Target, a DUF433 domain-containing protein from the Bacteroidota/Chlorobiota group: MPNVNFTGFNRIVADPEYCDGQPRIEGTRITVGAILSYLAGGMNVEQIVQAYPKLSSGDVYEAIAFAAAHFRDRYLPLKLTPAAA

Starting nanobody: EVQLVESGGRLVRTGGSLRLSCAASGDISSILFMGWFRQAPGKEREVVAEIDSPIGETWHADFVKGRFTISRDNAKNTVYLQMNSLKPEDTAVYYCAADLRGGLYDDYDHWGQGTQVTVSS

The predicted pose of the binder on its target:
Amino acid sequence: MPNVNFTGFNRIVADPEYCDGQPRIEGTRITVGAILSYLAGGMNVEQIVQAYPKLSSGDVYEAIAFAAAHFRDRYLPLKLTPAAA
Amino acid sequence: EVQLVESGGRLVRTGGSLRLSCAASGDISSILFMGWFRQAPGKEREVVAEIDSPIGETWHADFVKGRFTISRDNAKNTVYLQMNSLKPEDTAVYYCAADLRGGLYDDYDHWGQGTQVTVSS
Repeated sequence: MPNVNFTGFNRIVADPEYCDGQPRIEGTRITVGAILSYLAGGMNVEQIVQAYPKLSSGDVYEAIAFAAAHFRDRYLPLKLTPAAA
Repeated sequence: EVQLVESGGRLVRTGGSLRLSCAASGDISSILFMGWFRQAPGKEREVVAEIDSPIGETWHADFVKGRFTISRDNAKNTVYLQMNSLKPEDTAVYYCAADLRGGLYDDYDHWGQGTQVTVSS
């Protein structure tokens, strides 16, 4: 079986052996979700790559791009209220 | 330097429960992952469960899912392995380990001395 990659995201892989199959940076056990959490917690890209020596800035930007693309491709349930007569 | 000390291994019967503890000390702020590994006699060491220290996310090997749970007490810098529904094949020395780099499993380079778990039929 070929490696499971996401189209357009060469640094992101998923397989059930690691991180419950969550998308992660290839060669690491650091998930896309974890990288987003570091950013949301106030770390910038430079701080992330200094703290996590296996990550490059390219890995962080690819994780952001992956999350953006994945979000765009998902249906988000919206609560639509019909106009009252 | 990181030091890891496991405790809690003992003899238990099939179907029983046990909680292992791993106390971390030293330069613990550098730890990215902590994990539990096990090694049965004549077998290779295998990963059981791990926790991402900064964010608390966990992973469990398929052979223990639903039975074992890794957790962390941040105040005590202690990681636990709750082991339920124990089987004789769970008999092994259980090791706590720390990974400061976040690569693959060979980046775990800080190890405790191990604690013996024996599950009788």

The site is mostly loops. Target Arg29 lies among binder Phe33, Glu50 and much of CDR3, while CDR1 and CDR2 reach a patch around target Tyr38 and Tyr52. Numbering is sequential along each chain, not an antibody scheme. All structures and outcomes here are computed, not measured in the lab.

## Mutant 1

Q: Imagine the starting nanobody with Trp59→Phe/Leu100→Asp. How would its affinity compare?

A: Predicted affinity is roughly unchanged. In CDR2, Trp59 lies against target Cys19 and Asp20, while the smaller Phe keeps only Cys19. CDR3 position 100 just grazes target Pro53 as either Leu or Asp, which may explain its tolerance. The start remains the working design.

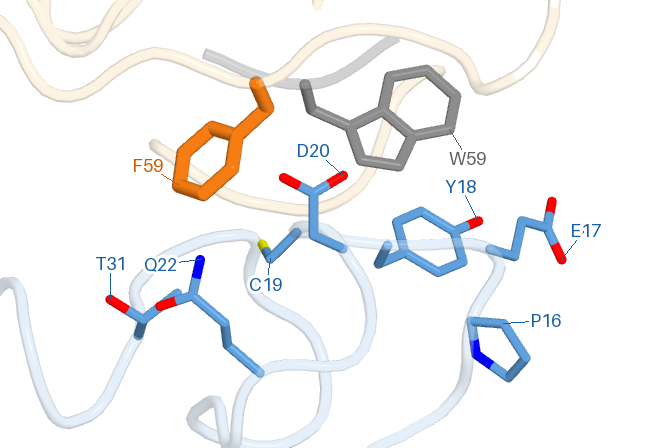
Trp59→Phe beside target Cys19 and Asp20, with the old side chain gray, the new one orange and target residues blue. Here and below, any dashes link polar atoms that lie close in one sampled model; the description keeps to bonds found in a majority of the models.

## Mutant 2

Q: If we introduce Pro54→Glu/Gly103→Trp, should we expect improvement?

A: No, expect a steep decline. Pro54 in CDR2 rests on target Tyr52, and the Gly103 backbone in CDR3 hydrogen-bonds to target Arg29. The mutant cannot be placed reliably on the target. Trp may crowd that close backbone pairing, though either mutation could be responsible.

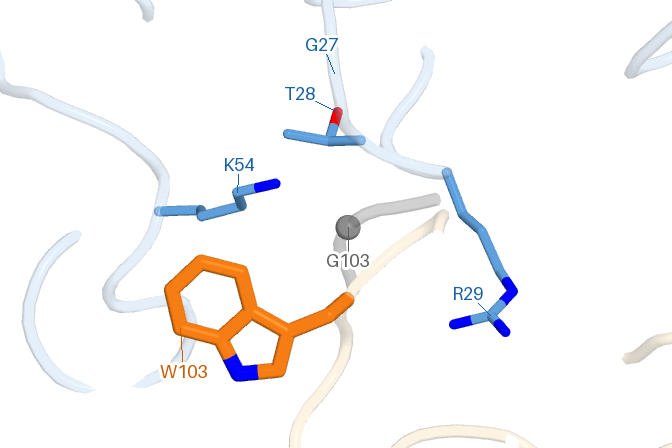
Gly103→Trp near target Gly27, Thr28 and Arg29.

## Mutant 3

Q: Is Leu32→Phe/Arg101→Glu predicted to be the better binder?

A: No, it is predicted to be far worse. Leu32 in CDR1 sits against target Tyr52, and Arg101 in CDR3 against target Pro53, but the mutant has no dependable binding arrangement. The ring may be too bulky, or the charge reversal may unsettle an already acidic CDR3.

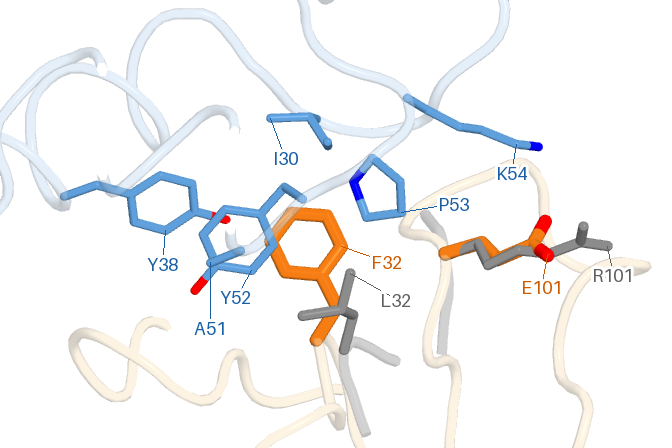
Leu32→Phe/Arg101→Glu with target Tyr52, Pro53 and Lys54.

## Mutant 4

Q: Should I expect Leu32→Met/Glu50→Gln to leave binding intact, or change it?

A: Expect a large change for the worse, with no clear docking position. Flexible Met replaces the branched Leu against target Tyr52, and neutral Gln cannot reproduce the salt bridge from CDR2's Glu50 to target Arg29. The lost charge is a plausible cause, but it is not tested alone.

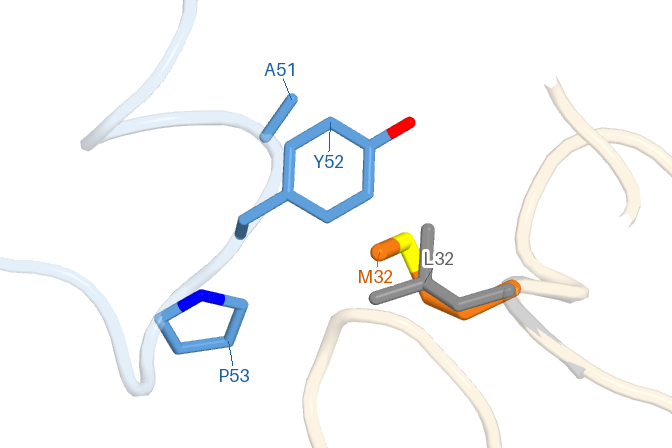
Leu32→Met, overlaid on the earlier design's pose, near target Ala51, Tyr52 and Pro53.

## Mutant 5

Q: Any binding benefit from Phe33→Asn?

A: None; it is a serious predicted liability. Phe33 in CDR1 presses against target Arg29 and Ile30, and with Asn the nanobody's placement becomes uncertain. A small polar amide probably cannot replace the ring's broad nonpolar surface.

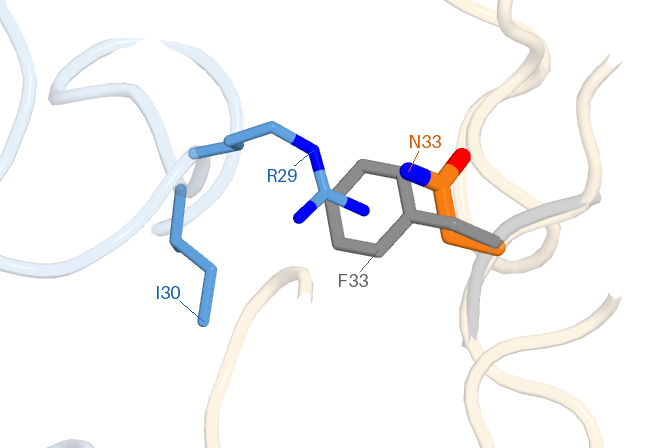
Phe33→Asn, overlaid on the earlier design's pose, beside target Arg29 and Ile30.

## Mutant 6

Q: Does Asp52→Glu/Tyr108→Phe improve binding, or is it a liability?

A: It improves predicted binding. Asp52 in CDR2 only brushes target Ala34 and Tyr38, whereas Glu, one carbon longer, hydrogen-bonds to Tyr38. In CDR3, Phe108 gives up Tyr's hydrogen bond to target Arg29 but keeps the ring contact. The added reach may explain the gain, although neither mutation is isolated. Both enter the working design.

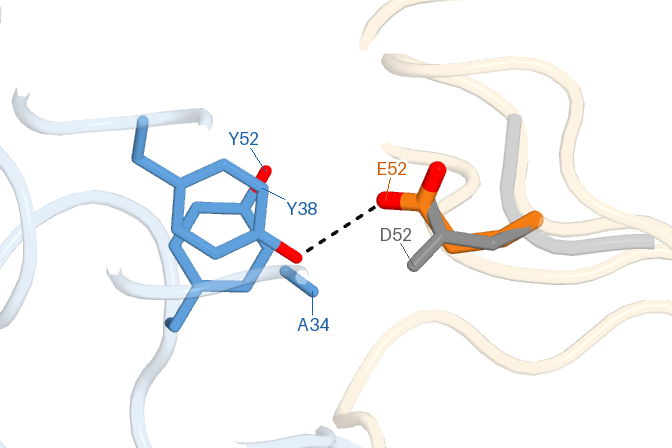
Asp52→Glu with target Ala34, Tyr38 and Tyr52.

## Mutant 7

Q: Imagine the working design altered only by Tyr105→Pro. How would its affinity compare?

A: Predicted affinity is much lower. Tyr105 in CDR3 nestles against target Tyr18 and Arg29, and no trustworthy complex emerges with Pro. Proline removes the aromatic ring and restricts the backbone, and either effect could matter.

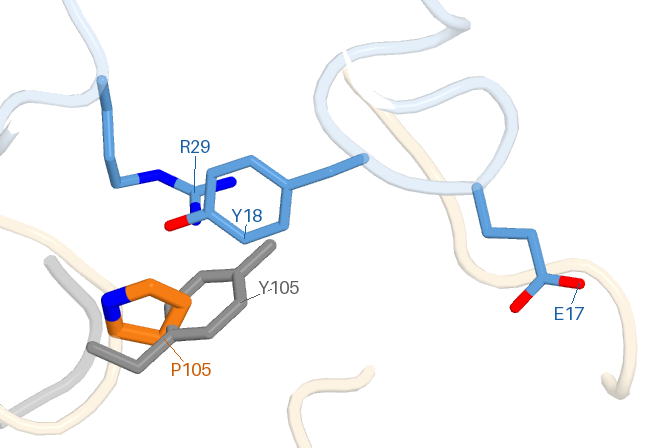
Tyr105→Pro near target Glu17, Tyr18 and Arg29.

## Mutant 8

Q: If we introduce Leu104→Thr, should the binder improve?

A: No, expect a decline. Leu104 in CDR3 covers target Tyr18, Gly27 and Thr28. Thr keeps the backbone hydrogen bond to target Arg29 but loses that packing, probably because it is shorter and more polar. A new hydrogen bond from binder Trp59 to target Asp20 does not compensate.

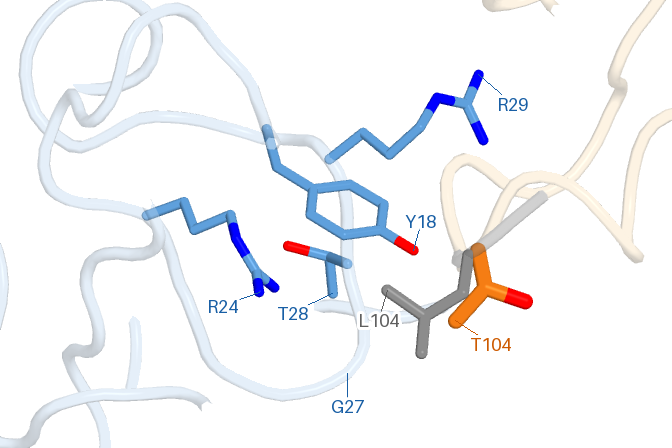
Leu104→Thr among target Tyr18, Gly27, Thr28 and Arg29.

## Mutant 9

Q: Is Leu32→Gln predicted to be the better binder?

A: No, it is predicted to be much worse, and its position on the target is unresolved. Gln puts a polar amide where Leu meets the ring of target Tyr52. This single mutation suggests that nonpolar packing at binder position 32 matters in its own right.

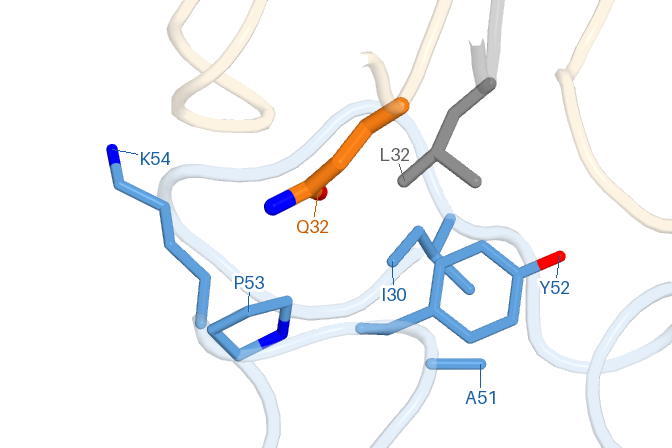
Leu32→Gln beside target Ala51, Tyr52 and Pro53.

## Mutant 10

Q: Should I expect Thr58→Tyr to leave binding intact, or change it?

A: Expect a change for the better. Neither residue at this CDR2 position touches the target consistently, so direct contacts do not explain the gain. Neighboring binder Glu57 acquires a hydrogen bond to target Thr31, perhaps through a shift in the loop. Tyr58 joins the working design.

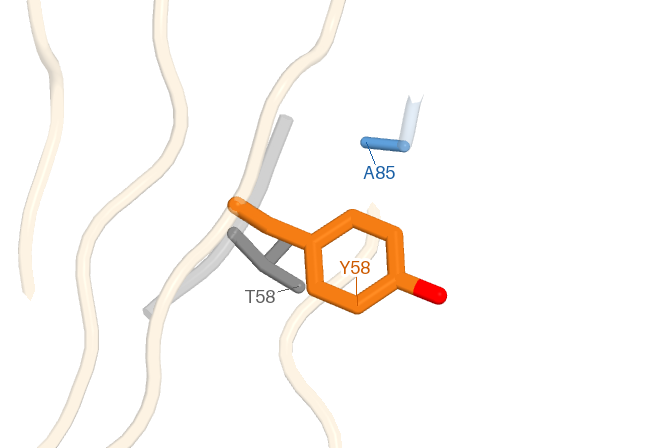
Thr58→Tyr shown with target Ala85.

## Mutant 11

Q: Any binding benefit from Leu32→Phe/Pro54→Ile?

A: None; predicted binding falls sharply, leaving no reliable bound structure. In the working design, Leu32 leans on target Tyr52, while Pro54 now only skims target Tyr38 and Tyr52. Phe32 also appears in mutant 3, which casts suspicion on it, but each time it has a companion mutation.

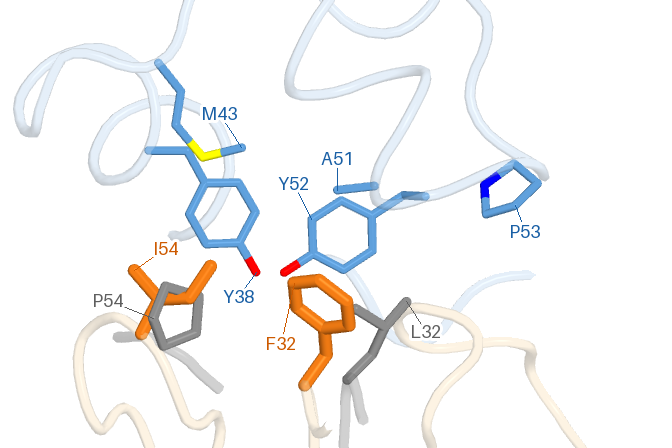
Leu32→Phe/Pro54→Ile near target Tyr38, Met43 and Tyr52.

## Mutant 12

Q: Does Pro54→Arg improve binding, or is it a liability?

A: It greatly improves predicted binding. Where Pro makes only glancing contact, Arg lies against target Tyr38 and Met43 and hydrogen-bonds to target Tyr52. Binder Glu52 also gains a hydrogen bond to that same tyrosine. Arg's long chain and polar tip seem to suit a patch offering both nonpolar surface and hydrogen-bond partners. Arg54 is carried forward.

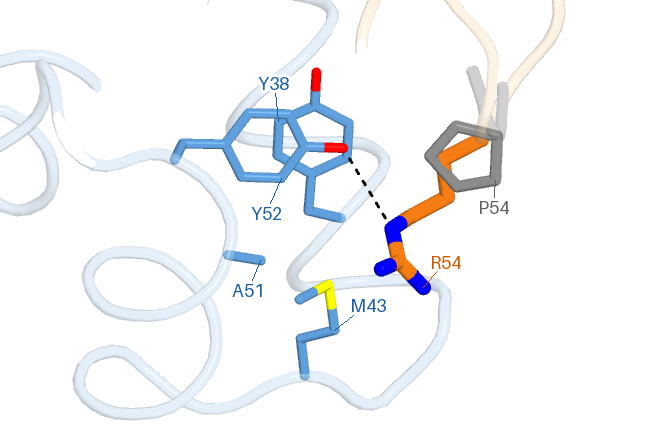
Pro54→Arg with target Tyr38, Met43 and Tyr52.

## Mutant 13

Q: Imagine a version differing from the working design only by Gly103→Ala. How would its affinity compare?

A: Computed affinity is far lower. Gly103's backbone hydrogen bonds to target Arg29 disappear, and Ala scarcely touches the target. Binder Leu104 trades target Gly27 for Arg29, and binder Trp59 loses target Asp20 and Gln22. Even a methyl group appears incompatible with the space or backbone shape here, consistent with mutant 2.

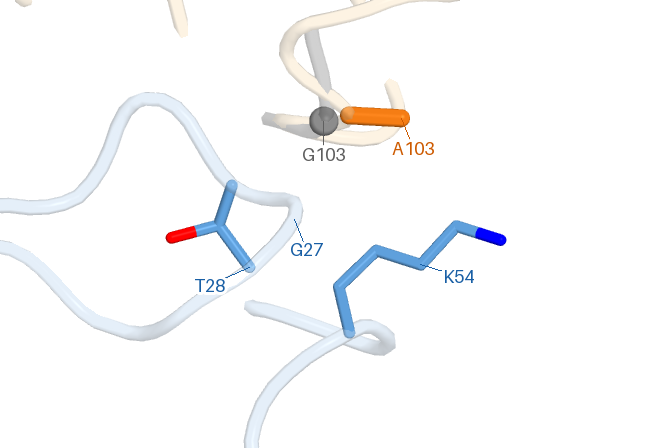
Gly103→Ala near target Gly27, Thr28 and Lys54.

## Mutant 14

Q: If we introduce Leu104→Lys, should we expect improvement?

A: No, expect a large decline. Lys keeps target Gly27 and makes a backbone hydrogen bond to target Arg29, but loses target Tyr18 and Thr28. Binder Glu50 and Tyr105 also stop packing against Arg29. Together with the Thr result, this suggests a need for nonpolar bulk, and positive charge near target Arg24 and Arg29 may add to the cost.

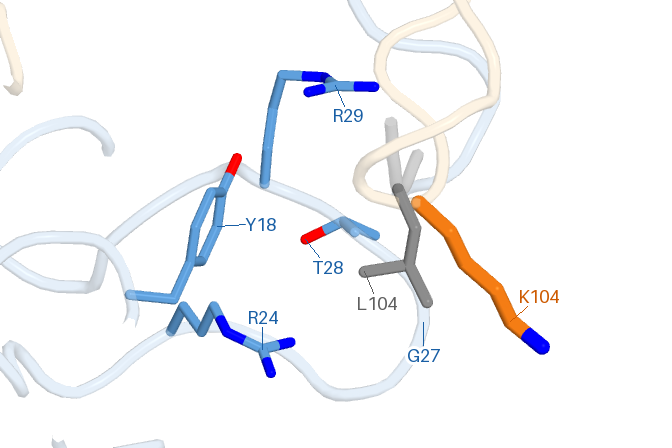
Leu104→Lys among target Tyr18, Arg24, Gly27 and Arg29.

## Mutant 15

Q: Is Tyr105→Val predicted to be the better binder?

A: No, the prediction is far worse. Tyr spans target Tyr18 and Arg29, whereas Val loses the first and hardly reaches the second. Since both Val and Pro fare badly, the large ring is probably what this position needs.

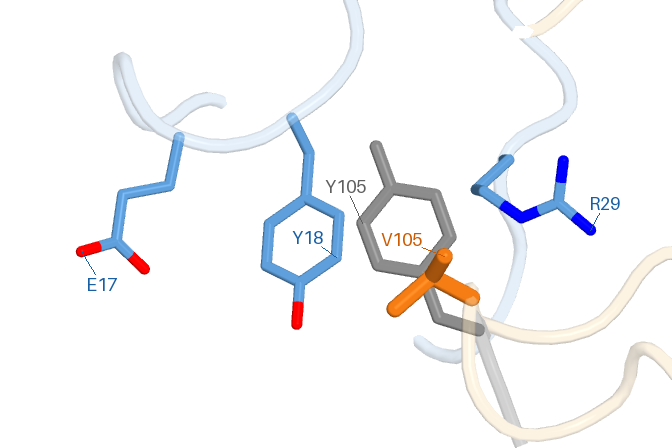
Tyr105→Val beside target Glu17, Tyr18 and Arg29.

## Mutant 16

Q: Should I expect Arg54→Lys/Gly103→Phe to leave binding intact, or change it?

A: Expect much weaker binding, with no well-defined complex. Lys keeps the charge but lacks Arg's flat guanidinium group at the target's Tyr38, Met43 and Tyr52 patch. Phe adds bulk where Gly pairs with target Arg29. The Ala result makes Phe103 the likelier cause, though Lys54 is not tested alone.

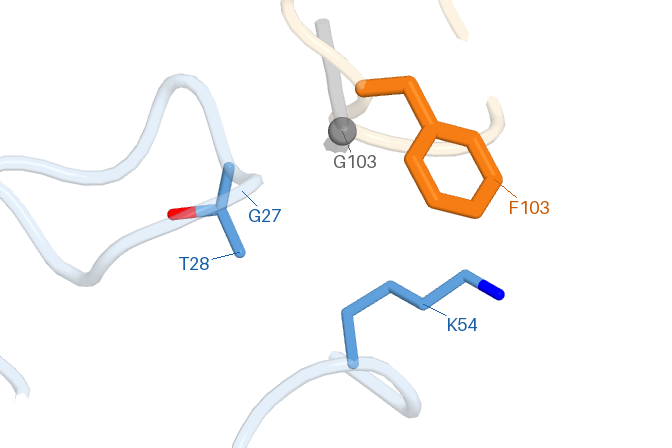
Gly103→Phe near target Gly27, Thr28 and Lys54.

## The resulting design

The best design is mutant 12, which carries Asp52→Glu/Pro54→Arg/Thr58→Tyr/Tyr108→Phe and is predicted to bind far better than the start.

Its sequence: EVQLVESGGRLVRTGGSLRLSCAASGDISSILFMGWFRQAPGKEREVVAEIESRIGEYWHADFVKGRFTISRDNAKNTVYLQMNSLKPEDTAVYYCAADLRGGLYDDFDHWGQGTQVTVSS

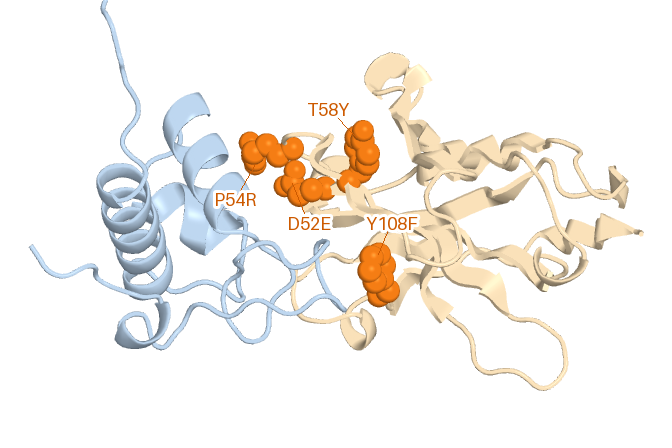
The whole final complex, with the target pale blue, the binder pale orange and side chains that differ from the start as orange spheres.

The predictions favor a binder that surrounds target Arg29, with aromatic rings at 33 and 105, glycine at 103 for backbone pairing, and nonpolar Leu104 alongside. Binder Phe108 and salt bridges from Glu50 and Asp99 complete that setting, though their individual contributions are untested. At the target's Tyr38 and Tyr52 patch, they favor Leu32 and long hydrogen-bonding side chains, Glu52 and especially Arg54. Binder Tyr58 seems to help indirectly, while positions 59 and 100 tolerate the one pair of changes tried.

They argue against replacing Gly103, putting polar residues at 32, 33 or 104, and removing the aromatic ring at 105.